# A nanobody against a histidine phosphatase family protein

The target was a histidine phosphatase family protein from an unclassified Symploca, possibly a single domain of it. The site spanned exposed strands, a neighbouring helix and the surrounding loops. Every structure here, and every gain, loss or tie, was computed rather than measured.

Target sequence: MTENWTVIHFVRHGEVFNPGNIYYGRLMGFPLSHLGREKLSCTKDYFQQNSIAAIYRSPQLRTQQTAEIIKENQPSGSIFTTDLLNEVHSPYDGRPLDELKAIDFDVYTGSSREFEQPNDVLSRGLAFIRGICTGHISQEVIAVTHGDLIAFIRLWAEKKECTPANKADIYKNSLNYGSITTLTFEPKPSAQLIDWKYVDPTIDN

Starting nanobody, numbered sequentially rather than by an antibody scheme: QVQLQESGGGLVQAGGSLRLSCAVSGIDITDYPMYWYRQAPGKQRELVAIIVTDAFRLYADSAKGRFTISRDNTKNTVYLQMDNLKPEDTAVYYCNARDASGNYWGQGTQVTVSS

The predicted pose of the binder on its target:
């Protein structure tokens, strides 16, 4: 179907083992939960018929483990790590999740200049997209990353303002763990976004 | 006609280094993303490194921190510097270029890393 298109499948990592119920952000040592691993078989199987040229991932352990599960059905797809796909750099790492819930996961408003704002996250997501559109002409890739980055890319695709409130709206009905947000682009030189779609393989199967 | 010619392979001891070269004719390498692949015996060919622009270079996890892709525009040549080589790096290494109309491969160069 997309023989001359470039296709990027953004995958939100699986559920994380988090017995302390904290905002793990960029903290080290947060692996996938047992259930998270089990449910990712649906995500792995979703790509069974796709010829994936490469799997890109965030540097976080949970995204590494998610990418490795997906690769079980992609023996030719090498895994690449890039900081462009990393979790938000925020002041909330290690905080109780109840604090984050009370602010509707708005880790941006009122934070100091050393932390990311929505447009900082979107900017590196768009840099990643540009790199794939140039380096993977007419190929399909998978990008294993985090909810906020995917949400801001979705807002960009929908031509909506990149704000914490609009990001929160995306989460209301989408971006489940292991879900897939696919963007399709014309090849260079145009590289225009043609379409996007959302799939939760644990439900939409 | 686009032609790619790899060289620089050989036998090296574990922990050693090699520099592969890919001489390119028929296209200007500054206008195209360039790739290194490898294929170990009995395995499928895998992507190892990409140079899209001088500022955008990517490496497979198996190569990151040990391999460096680069280019010399005056020689129209792409390089793969391979350091701290391991026996599992033993493979035929291929240079690749692609555009909207074609997918061009070299003949490959053998790299063998002894323990």
């Amino acid at each position: 179907m997309t023989e001359n298109w470039t296709v990027i499948h953004f995958v939100r990592h699986g559920e994380v083992f988090n017995p302390g119920n904290i905002y793990y952000g960029r903290l080290m040592g947060f692996p996938l939960s047992h259930l998270g691993r089990e449910k990712l078989s649906c995500t792995k199987d979703y790509f069974q018929q796709n010829s994936i040229a490469a799997i890109y991932r965030s540097p976080q352990l949970r995204t590494q483990q998610t990418a490795e599960i997906i690769k079980e059905n992609q023996p030719s797809g090498s895994i690449f790590t890039t900081d462009l796909l990393n979790e938000v750099h925020s002041p909330y790492d290690g905080r109780p999740l109840d604090e984050l819930k009370a602010i509707d996961f708005d880790v941006y408003t009122g934070s100091s200049r050393e932390f990311e704002q929505p447009n900082d996250v979107l900017s590196r997501g768009l840099a990643f997209i540009r790199g794939i559109c140039t380096g993977h002409i007419s190929q399909e890739v998978i990008a294993v990353t985090h909810g906020d980055l995917i949400a801001f890319i979705r807002l960009w695709a929908e031509k909506k303002e990149c704000t914490p409130a609009n990001k929160a709206d995306i989460y209301k009905n989408s971006l489940n763990y292991g879900s897939i947000t696919t963007l399709t682009f014309e090849p260079k030189p145009s590289a225009q976004l043609i379409d996007w779609k959302y799939v939760d393989p644990t439900i939409d199967n | 006609q686009v032609q790619l010619q790899e060289s620089g392979g050989g036998l090296v001891q574990a922990g050693g280094s090699l520099r592969l070269s890919c001489a390119v004719s028929g296209i200007d390498i500054t206008d195209y993303p360039m790739y290194w692949y490898r294929q170990a015996p009995g395995k499928q060919r895998e992507l190892v490194a990409i140079i899209v622009t001088d500022a955008f270079r990517l490496y497979a996890d198996s190569a990151k921190g040990r391999f460096t892709i680069s280019r010399d525009n005056t020689k129209n040549t792409v390089y793969l510097q391979m350091d701290n080589l391991k026996p599992e790096d033993t493979a035929v290494y291929y240079c690749n270029a692609r555009d909207a109309s074609g997918n061009y491969w070299g003949q490959g160069t053998q790299v063998t890393v002894s323990s």

Initially, the binder's L47, I50, L58 and A60 gathered around target F80, while its D61 formed a salt bridge with target R57. CDR1 rested on target G135.

## The strand face and its edge

Trial 1 made L58V in CDR2, and the modelled interface deteriorated sharply. Leucine had lain against the target's Y56 and F80. The variant had no reliable pose, perhaps because the shorter valine could not reach those rings.

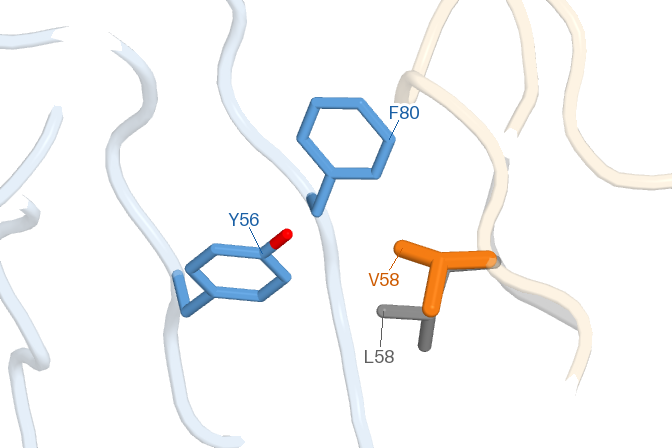
L58V laid onto the earlier pose near target Y56 and F80, with the old side chain gray, the new one orange and target residues blue. Each close-up shows one of several predicted models, with close polar atoms joined by dashes; a bond that most other predictions lack is treated as absent in the text.

Trial 2, R98Q in CDR3, also brought a large deterioration. Arginine had leaned on target Q139, and with glutamine no dependable pose emerged. Its length or charge may have mattered.

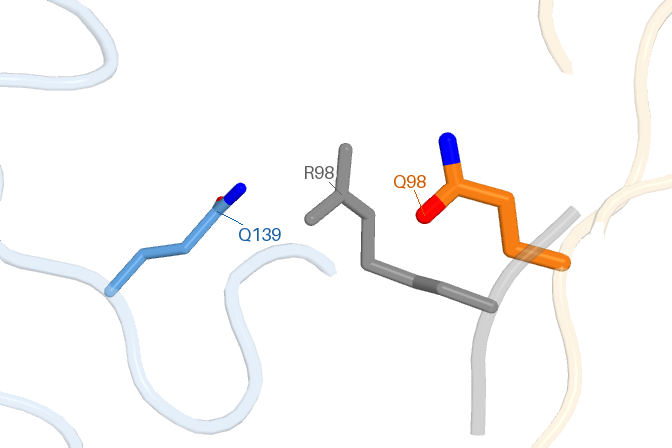
R98Q beside target Q139.

With L58F in trial 3, the modelled interface improved greatly. Phenylalanine kept leucine's contacts with target Y56 and F80 and added T82, suggesting that a broad, flat ring covered this aromatic patch more fully. This became the running best.

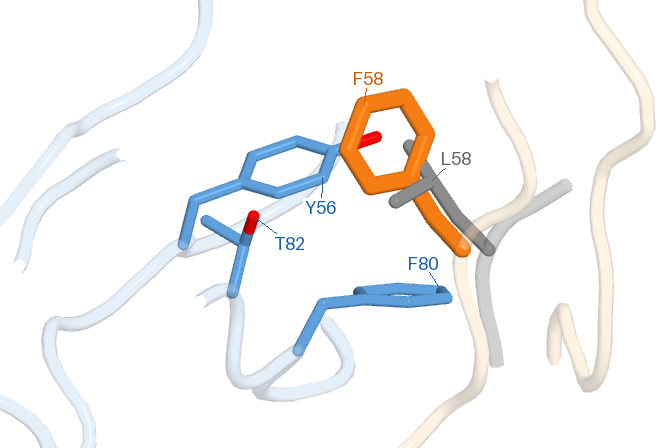
L58F with target Y56, F80 and T82.

## CDR2 along the helix

Trial 4 introduced F56I, and the modelled interface improved. The binder's phenylalanine had pressed against target L84 and A127, whereas isoleucine only grazed A127 and G131. Binder F58, however, now reached target G131, so the smaller neighbour may have let that ring settle against the helix. The change was carried forward.

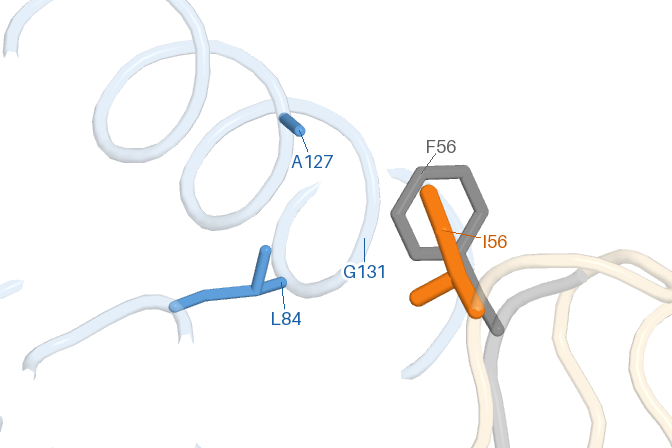
F56I near target L84, A127 and G131.

I56W, in trial 5, made the modelled interface deteriorate markedly. Tryptophan sat more firmly on target A127 and G131, but binder F58 lost G131 and binder K64 lost its packing against target T81. Bulk here seemed to come at the expense of more useful contacts.

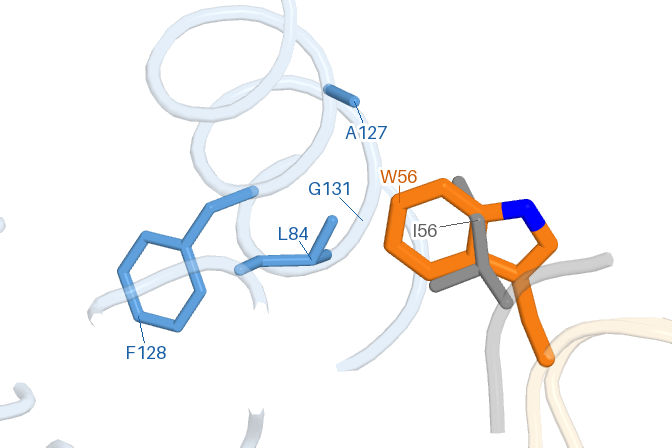
I56W among target L84, A127, F128 and G131.

Trial 6 tested F58M, and the deterioration was again large. The ring had spanned target Y56, F80, T82, F128 and G131, while methionine held only Y56 and F80. A flexible hydrophobic chain apparently could not bridge strands and helix as the ring did.

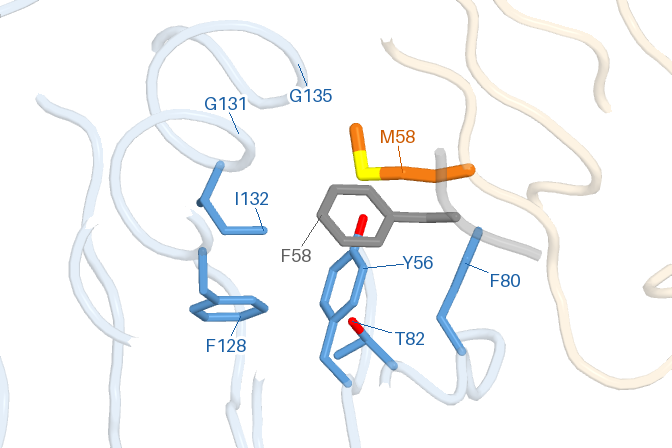
F58M with target Y56, F80, T82, F128 and G131.

## The loops around the rim

Trial 7 combined P33H+Y35T+R98E, and the modelled interface deteriorated severely. In the binder, P33 had rested on target T134 and G135, Y35 had hydrogen-bonded to the G135 backbone, and R98 had brushed G135 and Q139. No trustworthy pose remained, and the loss could not be assigned to any one change.

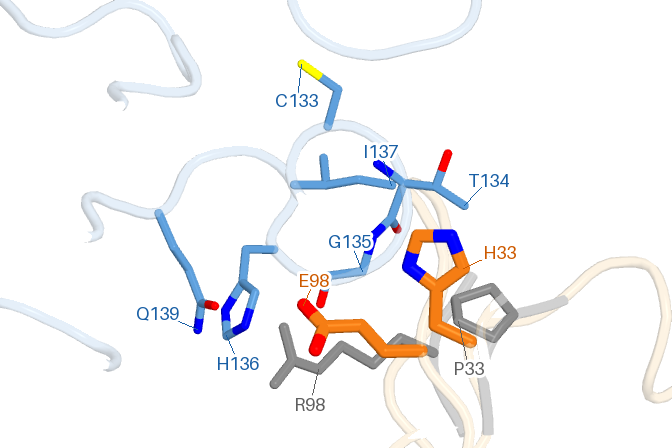
P33H and R98E laid onto the earlier pose near target T134, G135 and Q139.

P33R alone, in trial 8, produced a steep deterioration, also without a reliable pose. Compact, rigid proline may have suited the close approach to target T134 and G135, or shaped CDR1, in a way that a long, charged arginine could not.

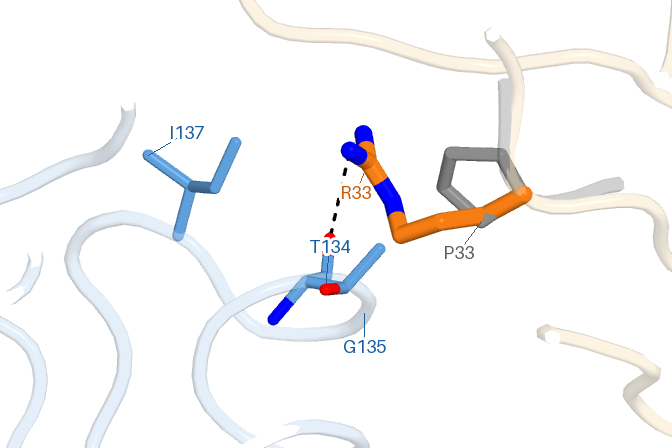
P33R beside target T134, G135 and I137.

Trial 9, D54S in CDR2, left the modelled interface essentially unchanged. Neither residue touched the target consistently, and aspartate was retained.

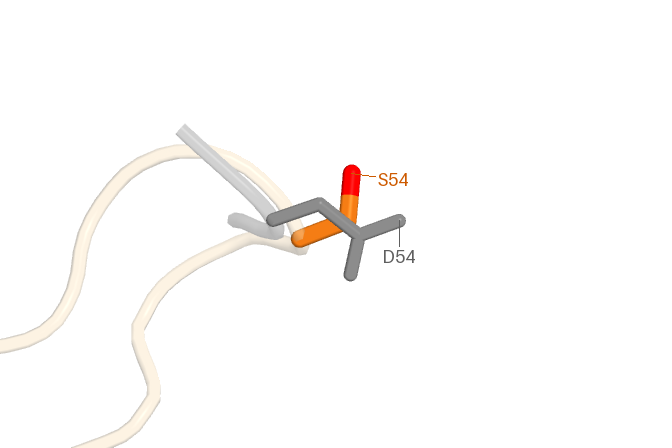
D54S, with no target residue close enough to be drawn.

A100T in CDR3 likewise made little difference in trial 10. Both alanine and threonine lacked a lasting target contact, and the running best kept alanine.

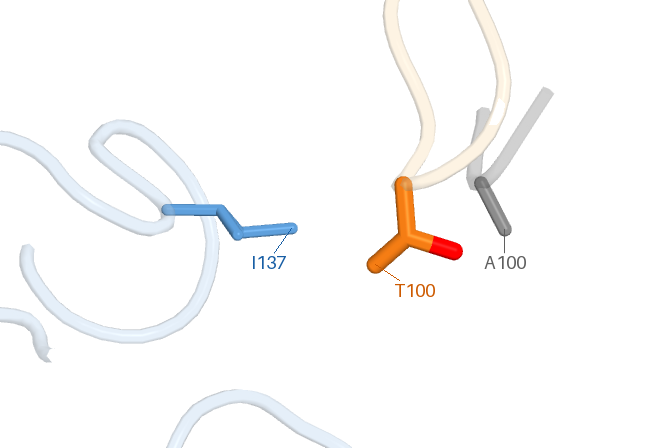
A100T near target I137.

## The aromatic patch and the end of the helix

Trial 11 reversed an earlier change with F58L, and the modelled interface deteriorated heavily. Leucine retained target Y56 and F80 but gave up T82, F128 and G131. New hydrogen bonds from binder Q44 and R45 to target S76 evidently did not compensate for the missing ring.

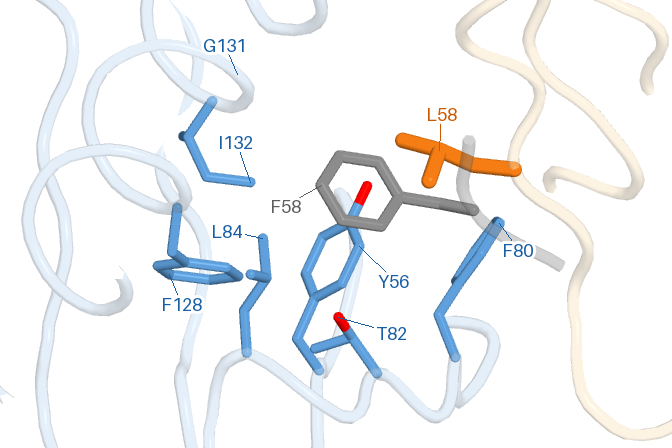
F58L with target Y56, F80, T82, F128 and G131.

Trial 12 made V52T+T53I+A100T, and the modelled interface improved, giving a new running best. Binder T52 kept valine's contacts with target G131 and T134, added G135, and hydrogen-bonded to T134, as its hydroxyl allowed. Binder positions 53 and 100, previously unengaged, now met target P189 and P187 respectively, and binder D54 gained a salt bridge to target R130. This trial alone could not divide the credit, although A100T had been neutral by itself.

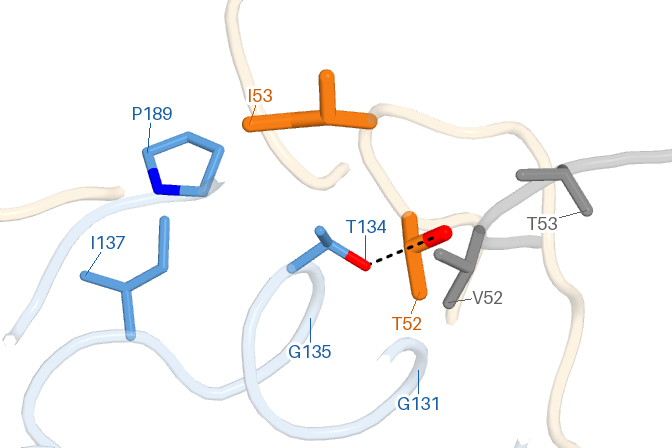
V52T and T53I with target G131, T134, G135 and P189.

With I53Q in trial 13, the modelled interface deteriorated substantially. Glutamine left target P189 and merely skimmed T134. The binder also lost the contact of T52 with target G135 and the salt bridge from D54 to target R130. Isoleucine against the nonpolar proline ring may have steadied the whole loop.

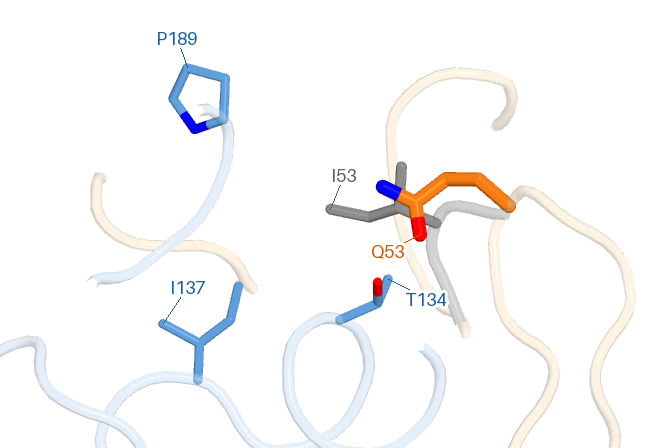
I53Q near target T134, I137 and P189.

Trial 14 changed binder I50 to threonine (I50T), and a large deterioration followed. Isoleucine had nestled against target F80 and H136, whereas threonine touched only G135. The smaller, polar side chain probably left those rings poorly covered.

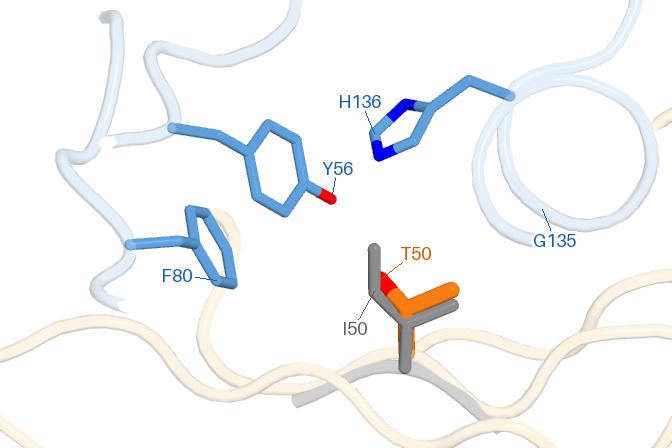
I50T among target Y56, F80, G135 and H136.

In trial 15, I53T caused the modelled interface to deteriorate. The restored threonine lost target P189 and only brushed T134, while binder P33 and T52 both slipped off target G135. This single reversal indicated that isoleucine had contributed to the gain in trial 12.

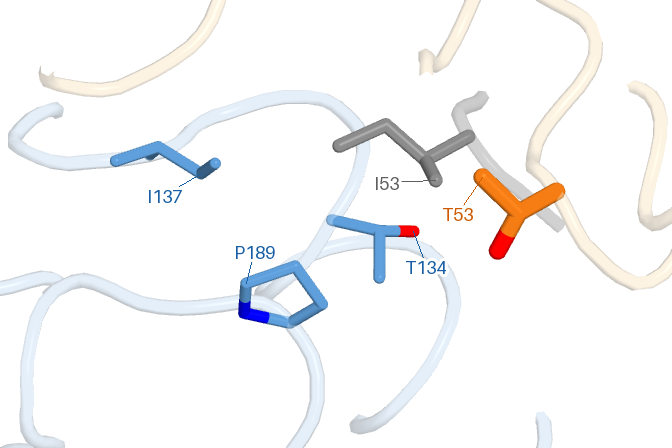
I53T near target T134, I137 and P189.

Trial 16 tried F58Y, and the modelled interface held roughly level. Tyrosine kept target Y56, F80 and G131, though it lost F128. The shared ring seemed to be what counted, and with no clear benefit from the hydroxyl, phenylalanine stayed.

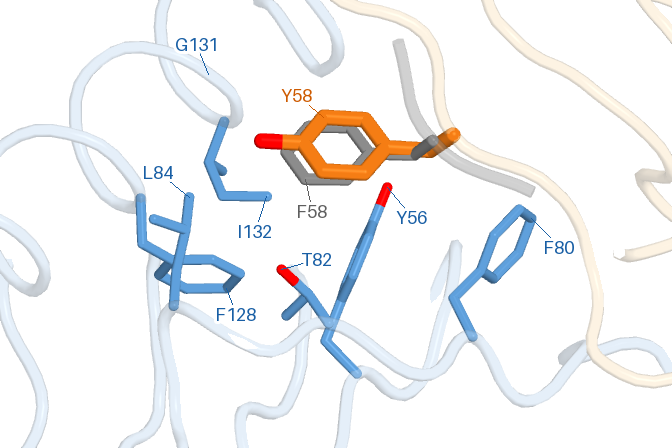
F58Y with target Y56, F80, F128 and G131.

T52L, in trial 17, led the modelled interface to deteriorate. Leucine touched only target G131, giving up G135 and both the packing and the hydrogen bond at T134. Binder I53, D54 and F58 also lost target P189, R130 and F128 respectively, as though the larger side chain had pushed CDR2 away from the helix.

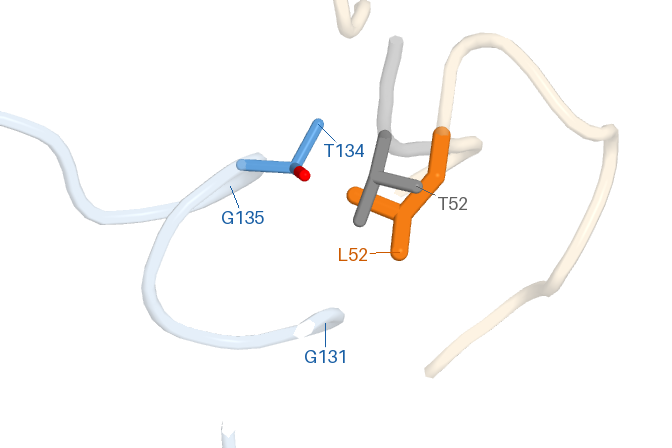
T52L beside target G131, T134 and G135.

## The whole interface

The best design overall came from trial 12 and carried V52T+T53I+F56I+L58F+A100T. Its modelled interface was confidently predicted and greatly improved over the start.

Final sequence: QVQLQESGGGLVQAGGSLRLSCAVSGIDITDYPMYWYRQAPGKQRELVAIITIDAIRFYADSAKGRFTISRDNTKNTVYLQMDNLKPEDTAVYYCNARDTSGNYWGQGTQVTVSS

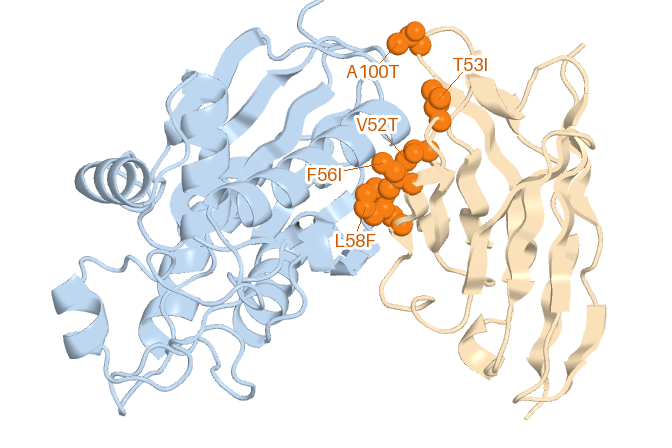
The final complex, with the target pale blue, the binder pale orange and side chains differing from the start as orange spheres.

For this target, the predictions favored a hydrophobic core around its Y56 and F80. That meant phenylalanine or tyrosine at binder position 58, reaching across to target G131, and isoleucine at binder position 50, against target F80 and H136. Along the helix they favored a small hydrogen-bonding threonine at binder position 52, a nonpolar isoleucine at 53 facing target P189, and isoleucine over a large aromatic at 56.

The binder's P33 and R98 were best left alone. Its Y35, L47, D61 and K64 supplied hydrogen bonds to the target, but their individual value was never tested. Binder positions 54 and 100 tolerated changes while out of contact and were not retested once engaged. The binder changes that the predictions most clearly discouraged were non-aromatic residues at 58, polar ones at 50 or 53, and extra bulk at 52 or 56.